Client: The target is large ribosomal subunit protein bL25 from Similichlamydia: MHIQKRSLRGKGFLKGLRLAGRIPAVLHDPAGSSEAISVDKKELARLFALYRGRVASVRFVLIDQEGNRSSSLVKEIQHSFVDYEILHLDFCLLELSRRVSVNVPIFLRGGEECVGLKQGGVLRQVIRRLRVKCLPDDIPSCFELDISGLQMKKSMRLSSLAIPENVMPLTDLDQVVVVVAKR

The starting design is a 67-residue minibinder: QRDFTVTMRRQIVPVDGGRLQPTYIFIVNFNGQIEIYIYTGDAANEEEVERRAEEIRREIIREVRAR

Backbone model:
């Protein structure tokens, strides 16, 4: 009986889920336990398209049949190298008093006014996300970096980001985020 | 507080054993912050699940207005 259940959960079961339009996922508890779940493929793709680059910072609230709410984040997304489809998701349950590590996207602002680009430079963003540690309620949706004054052959570093005091960066702030290079 | 939207979507999802399970997805956009609520009901009583989902929708709206 238990052996039969384990064999039905192998590659064939997961392939059947995906053929039915479901993406297998795991919900991880901070205490170390996990629960196997599935997510609708069409709805996930729609959300990803709407919130591209920010899905990892979007809070998901799971409501069970008793009305209990569990807040979570998407911890990892596994993609197919062939067709870019999502193969698997990892969710992480949140505890409001426990700090979590998350990758926050960095968006550039002021590119149309950017001095170096107007002079014919080429913009190259080297770092697209900053890994931070903070409480769930303190997670920024993104960081914005104003590049309007960025000159030819100049760069901006992570230290130029406005990082709130309640957010701890986990990467050396001396690293280069963006550069304007000569053609 | 000022600008928000709450959108509810209903999906019926097959689960283990071939049962169909209603799932309600609530997308909250409050001042550009996105929260996604997912309520999965028991297929045994679809009318009760729909009623619970509507109650949840009203609860979410009330909570967001109080922010």
């Amino acid at each position: 009986m238990h052996i039969q259940k384990r064999s039905l959960r192998g590659k064939g079961f997961l392939k059947g889920l995906r053929l039915a339009g479901r993406i297998p996922a795991v919900l991880h508890d901070p205490a170390g336990s996990s629960e196997a779940i599935s997510v609708d493929k069409k709805e996930l793709a729609r959300l990803f398209a709407l919130y591209r680059g920010r899905v990892a910072s979007v809070r998901f609230v799971l409501i069970d049949q008793e009305g209990n709410r569990s807040s979570s984040l998407v911890k990892e997304i596994q993609h197919s190298f062939v067709d870019y489809e999502i193969l698997h998701l990892d969710f992480c349950l949140l505890e409001l008093s426990r700090r979590v590590s998350v990758n926050v996207p960095i968006f550039l602002r002021g590119g149309e006014e950017c001095v170096g680009l107007k002079q014919g430079g080429v913009l190259r963003q080297v770092i697209r996300r900053l890994r931070v540690k903070c409480l769930p309620d303190d997670i920024p949706s993104c960081f914005e970096l104003d590049i309007s004054g960025l000159q030819m052959k100049k760069s901006m570093r992570l230290s130029s980001l406005a990082i709130p005091e309640n957010v701890m960066p986990l990467t050396d702030l001396d690293q280069v985020v963006v550069v304007v290079a000569k053609r | 507080q000022r600008d928000f939207t709450v959108t509810m979507r209903r999906q019926i999802v097959p689960v283990d054993g071939g049962r169909l399970q209603p799932t309600y997805i609530f997308i909250v956009n409050f001042n550009g912050q996105i929260e996604i609520y997912i309520y999965t009901g028991d297929a045994a009583n679809e009318e009760e699940v729909e009623r619970r989902a509507e109650e949840i929708r009203r609860e979410i709206i009330r909570e967001v207005r109080a922010r």

How does it sit?

Consultant: Structures and binding outcomes here are all computed, not measured. The binder's third strand pairs with the target, Ile36 and Ile38 making backbone hydrogen bonds along target Arg59, Val61 and Ile63. From the binder's helix, Glu59 and Glu63 form salt bridges with target Arg69. Each variant edits the template, meaning the best binder so far.

Client: What does Glu63 to Arg do?

Consultant: It is predicted to diminish binding greatly, and the variant has no reliable placement. Reversing the charge probably turns attraction to target Arg69 into repulsion.

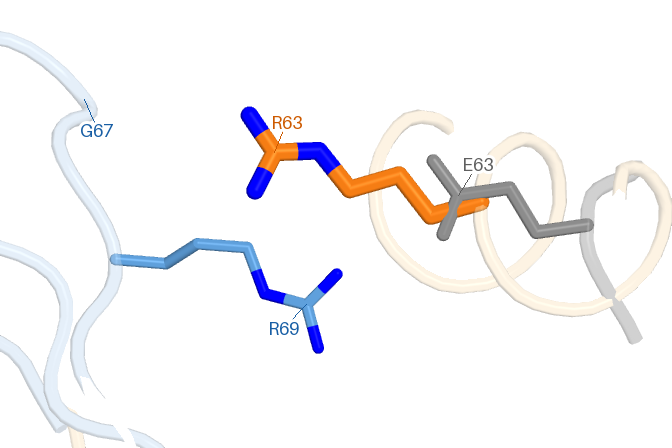
Glu63 to Arg near target Gly67 and Arg69, with the old side chain gray, the new one orange and target residues blue. Throughout, dashed lines are the polar contacts of just the one model drawn; a bond that most other predictions lack is treated as absent in the text.

Client: And Gln11 to Met, Gly41 to Pro and Glu63 to Gln together?

Consultant: That ranks far lower, with its position unresolved. In the template, first-strand Gln11 grazes target Asp40 and Glu43, and loop residue Gly41 has no consistent partner. Glutamine cannot keep the bridge to target Arg69, but any of these edits could be responsible.

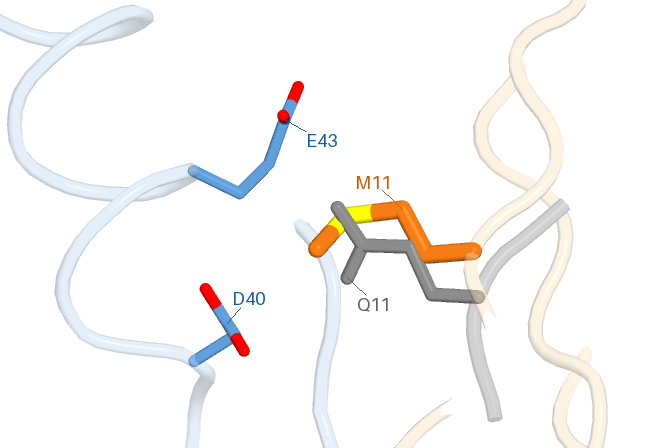
Gln11 to Met, with target Asp40 and Glu43.

Client: What about Glu63 to Met alone?

Consultant: Computed binding goes down sharply, again without a dependable arrangement. Methionine offers length without charge, suggesting that the acid matters opposite target Arg69.

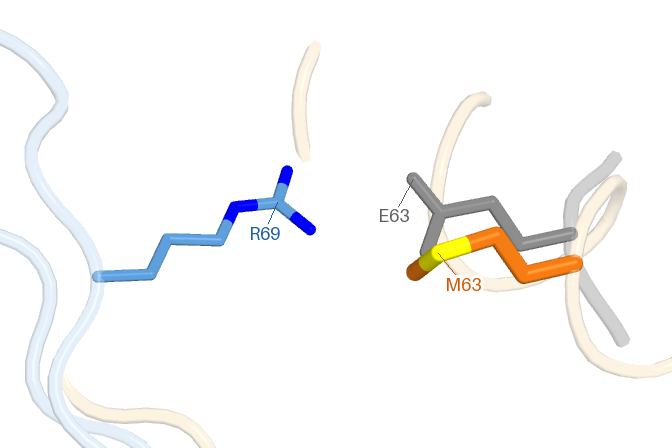
Glu63 to Met, with target Arg69.

Client: Arg9 to Ile, on the first strand?

Consultant: It ranks lower. Arg9 rests against target Arg46 despite their like charges, so removing its charge might seem helpful. The variant's placement is uncertain, and the contacts don't explain the loss.

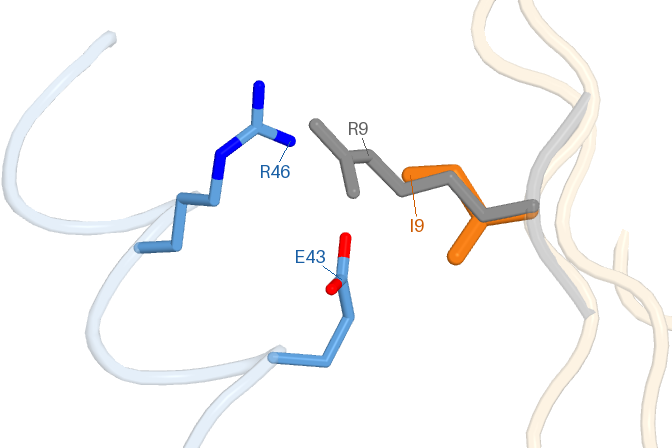
Arg9 to Ile, overlaid on the template's pose, with target Glu43 and Arg46.

Client: Suppose Arg9 to Glu comes with Ile27 to Val and Ile36 to Phe?

Consultant: The combination is predicted to be damaging, and its contacts are unreliable. Second-strand Ile27 originally skims target Leu47 and Tyr51, while Ile36 nestles among target Leu47, Val58 and Phe60. Glutamate could attract target Arg46, whereas phenylalanine might crowd that hydrophobic patch; their effects aren't separable.

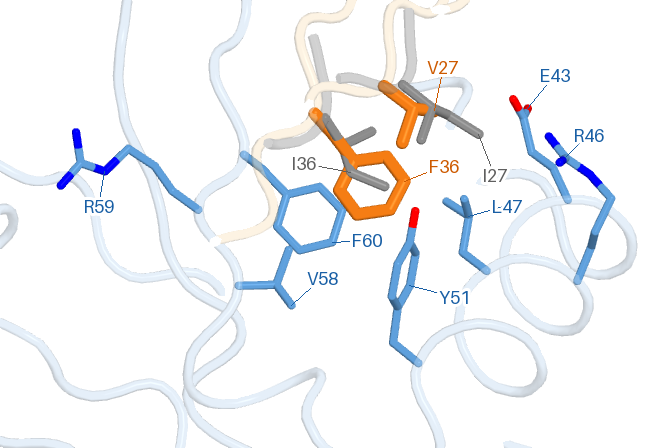
Ile36 to Phe and Ile27 to Val, with target residues including Leu47, Tyr51, Val58 and Phe60.

Client: How does Tyr37 to Asp fare?

Consultant: It ranks much lower and finds no convincing fit. The third-strand tyrosine covers target Val61 and Ile63, a nonpolar surface that probably suits a short, charged side chain poorly.

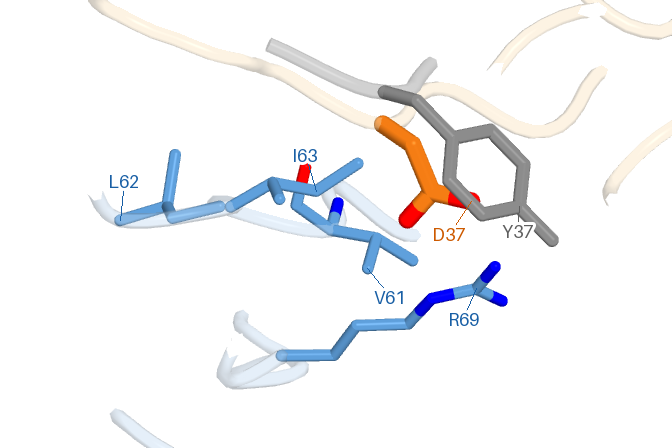
Tyr37 to Asp, overlaid on the template's pose, with target Val61, Leu62, Ile63 and Arg69.

Client: And Ile36 to Val?

Consultant: It is predicted to be tolerated, ranking about level, so the starting design remains the template. Valine loses packing with target Leu47 and Val58 but keeps target Phe60 and the backbone bonds. Its branched, strand-friendly shape apparently suffices.

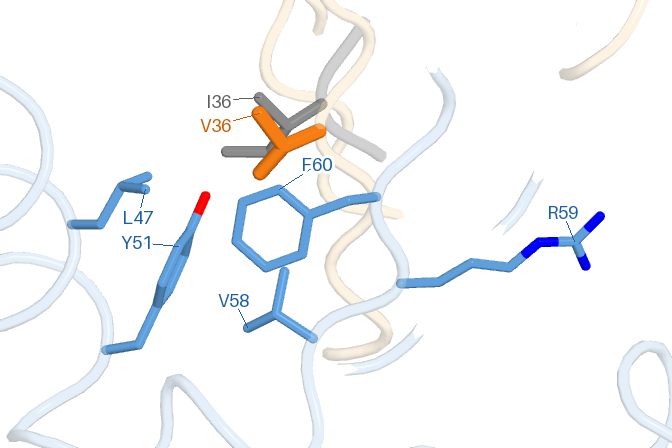
Ile36 to Val, with target Leu47, Tyr51, Val58, Arg59 and Phe60.

Client: What about Gln11 to Arg with Tyr39 to Phe?

Consultant: The pair is predicted to boost binding, and both edits enter the template. Where glutamine hardly reaches, Arg11 forms a salt bridge with target Asp40 and lies against target Lys42 and Glu43. Binder Arg9 also gains a bridge to target Glu43, while third-strand Phe39 retains contact with target Ile63. Charge pairing is a plausible cause, though neither edit is isolated.

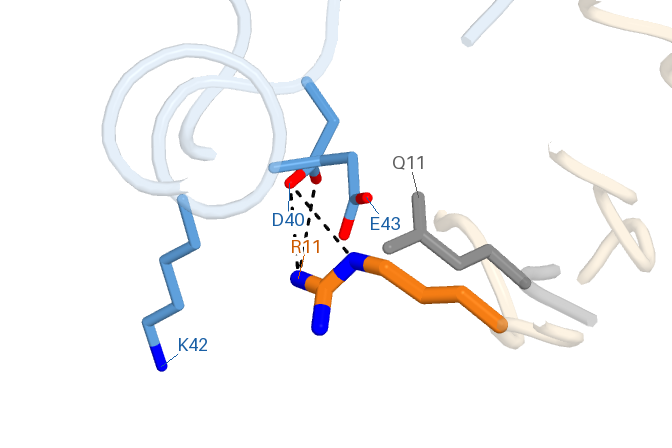
Gln11 to Arg, with target Asp40, Lys42 and Glu43.

Client: Glu35 to Gln, Thr40 to Glu and Ile60 to Trp?

Consultant: Computed binding falls steeply, leaving no trustworthy placement. On the template's third strand, Glu35 bridges to target Arg59 and Thr40 brushes the target's N-terminus; helical Ile60 grazes target Arg69. A lost charge pair or added bulk could each contribute.

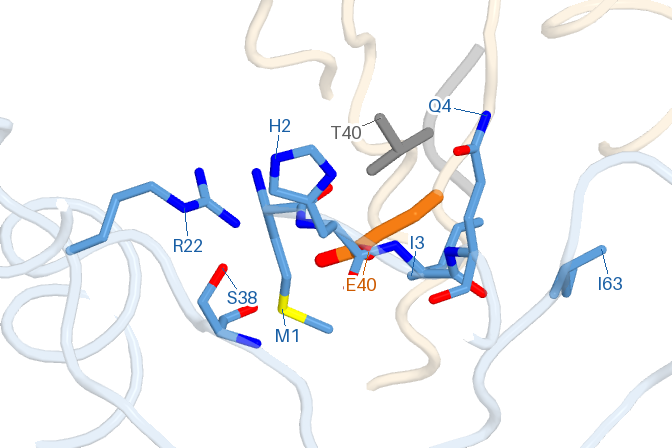
Thr40 to Glu, overlaid on the template's pose, with target residues including Met1, His2 and Arg22.

Client: How about Thr40 to Ser?

Consultant: It ranks far higher and becomes the template. Threonine's glancing contacts give way to backbone hydrogen bonds with target Met1 and His2, packing against that methionine, and a hydrogen bond to target Arg22. Dropping a methyl group may let the strand settle closer, outweighing contacts lost elsewhere with target Arg59 and Ile63.

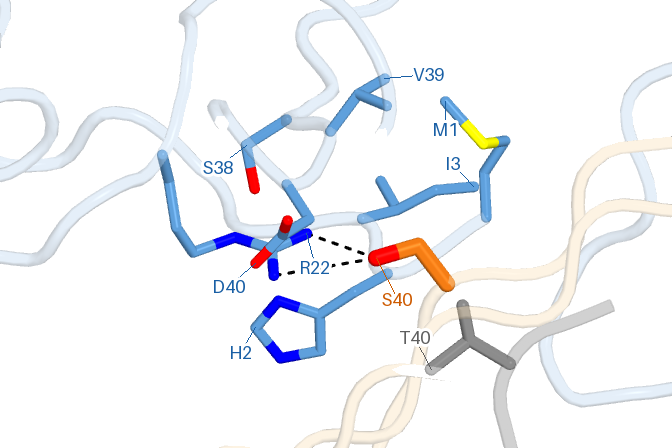
Thr40 to Ser, with target residues including Met1, His2 and Arg22.

Client: And Ile60 to Leu?

Consultant: It is predicted to be severely damaging. Either side chain only skims target Arg69, so local contacts don't explain it. Elsewhere, binder Ser40 loses its bond to target Arg22, and binder Ile27 and Ile38 lose packing with target Tyr51 and Phe60, respectively. Different branching might shift the helix against the binder's strands.

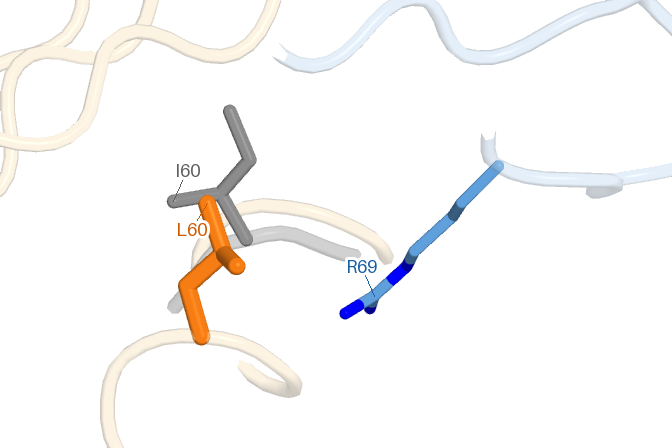
Ile60 to Leu, with target Arg69.

Client: Gln21 to Asp, on the second strand?

Consultant: Computed binding is essentially unchanged, and the template stays. Aspartate turns faint contacts into packing with target His2 and a salt bridge with target Arg22. However, binder Arg52 loses its hydrogen bond to the backbone of target Gln65, perhaps offsetting the gain.

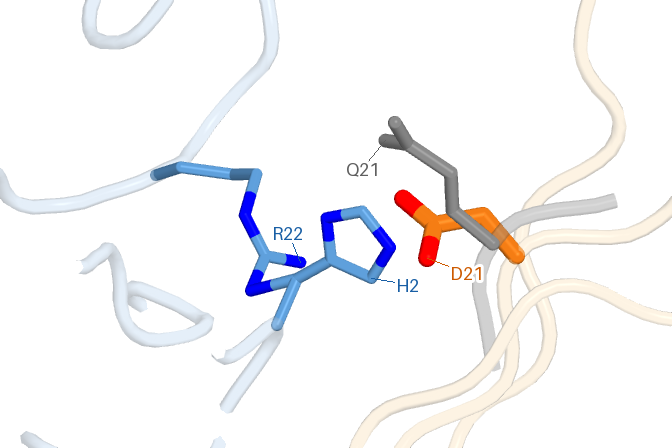
Gln21 to Asp, with target His2 and Arg22.

Client: What does Arg52 to Tyr do in the helix?

Consultant: It is predicted to diminish binding. Tyrosine makes its own hydrogen bond to target Gln65, replacing arginine's bond to that backbone, but binder Glu59 loses its bridge to target Arg69, which may be the cost.

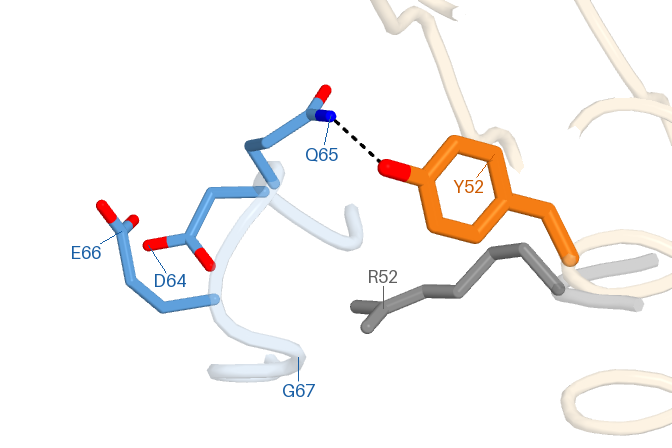
Arg52 to Tyr, with target Asp64, Gln65, Glu66 and Gly67.

Client: Arg11 to Asp with Gly41 to His?

Consultant: That variant ranks far lower. Position 11 gives up its bridge to target Asp40 and meets target His2 instead, while His41 leans on target Gln65, which glycine only brushes. Second-strand packing against target Asp40 and Leu47 also disappears. Repulsion from target Asp40 and Glu43 is plausible, though the histidine may contribute.

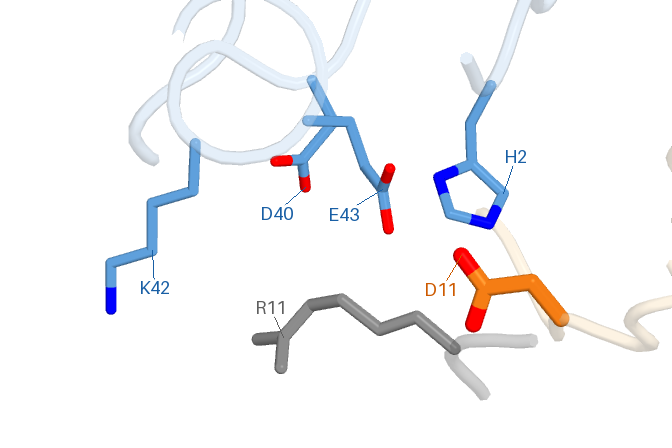
Arg11 to Asp, with target His2, Asp40, Lys42 and Glu43.

Client: And Ile25 to Thr, Asn29 to Asp and Ile34 to Pro?

Consultant: Together they are predicted to be advantageous, and all join the template. On the second strand, Thr25 keeps isoleucine's packing against target Glu43 and Leu47 and adds a hydrogen bond to that glutamate; position 29 has no lasting contact either way. Pro34 sits against target Tyr51 and Val58, as isoleucine does. The hydroxyl may suit this partly polar surface, but no single edit can take credit.

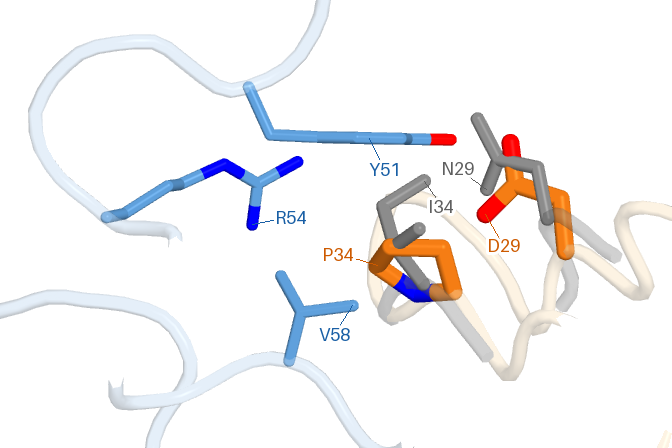
Ile34 to Pro and Asn29 to Asp, with target Tyr51, Arg54 and Val58.

Client: Gln33 to Arg, on the third strand?

Consultant: It ranks about the same and isn't carried forward. A hydrogen bond to the backbone of target Ile139 gives way to light contact along target Asp137 to Pro140, suggesting that bond is dispensable.

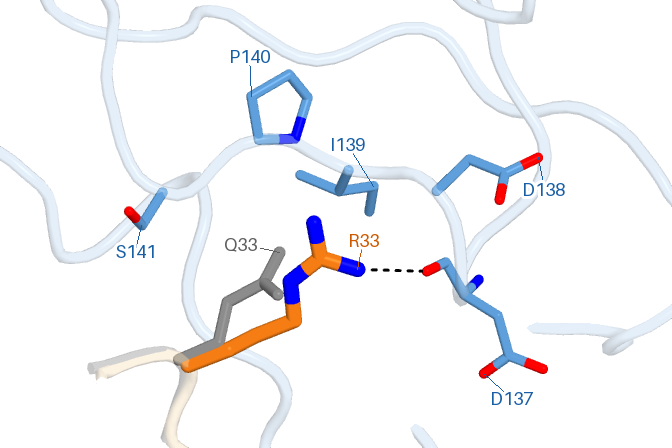
Gln33 to Arg, with target Asp137 through Ser141.

Client: Which design comes out best overall?

Consultant: This one, which ranks far higher than the start: QRDFTVTMRRRIVPVDGGRLQPTYTFIVDFNGQPEIYIFSGDAANEEEVERRAEEIRREIIREVRAR

It carries Gln11 to Arg, Ile25 to Thr, Asn29 to Asp, Ile34 to Pro, Tyr39 to Phe and Thr40 to Ser, and its interface is predicted with confidence.

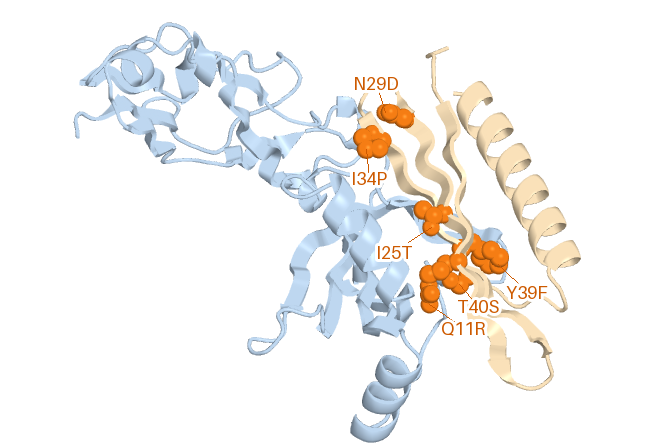
The final complex, with the target pale blue, the binder pale orange and side chains differing from the start as orange spheres.

Client: So what does this target want from a binder?

Consultant: The predictions favor a strand paired along target Arg59 to Ile63, with branched hydrophobic residues at binder positions 36 and 38 and aromatic rings at 37 and 39. At binder position 40 they favor small, polar serine, reaching target His2 and Arg22. Around that strand they favor complementary charges: glutamates at binder 59 and 63 facing target Arg69, and arginines at binder 9 and 11 facing target Glu43 and Asp40. Binder Thr25 and Pro34 fit too, though only as part of a combined change.

They argue against removing the acid at binder 63, putting aspartate at 37, or swapping Arg9 to Ile or Arg52 to Tyr. Acids at 11 or 40 are suspect, on evidence from combined edits only. They also favor keeping binder Ile60, where even leucine is predicted to be very damaging despite little direct contact with the target.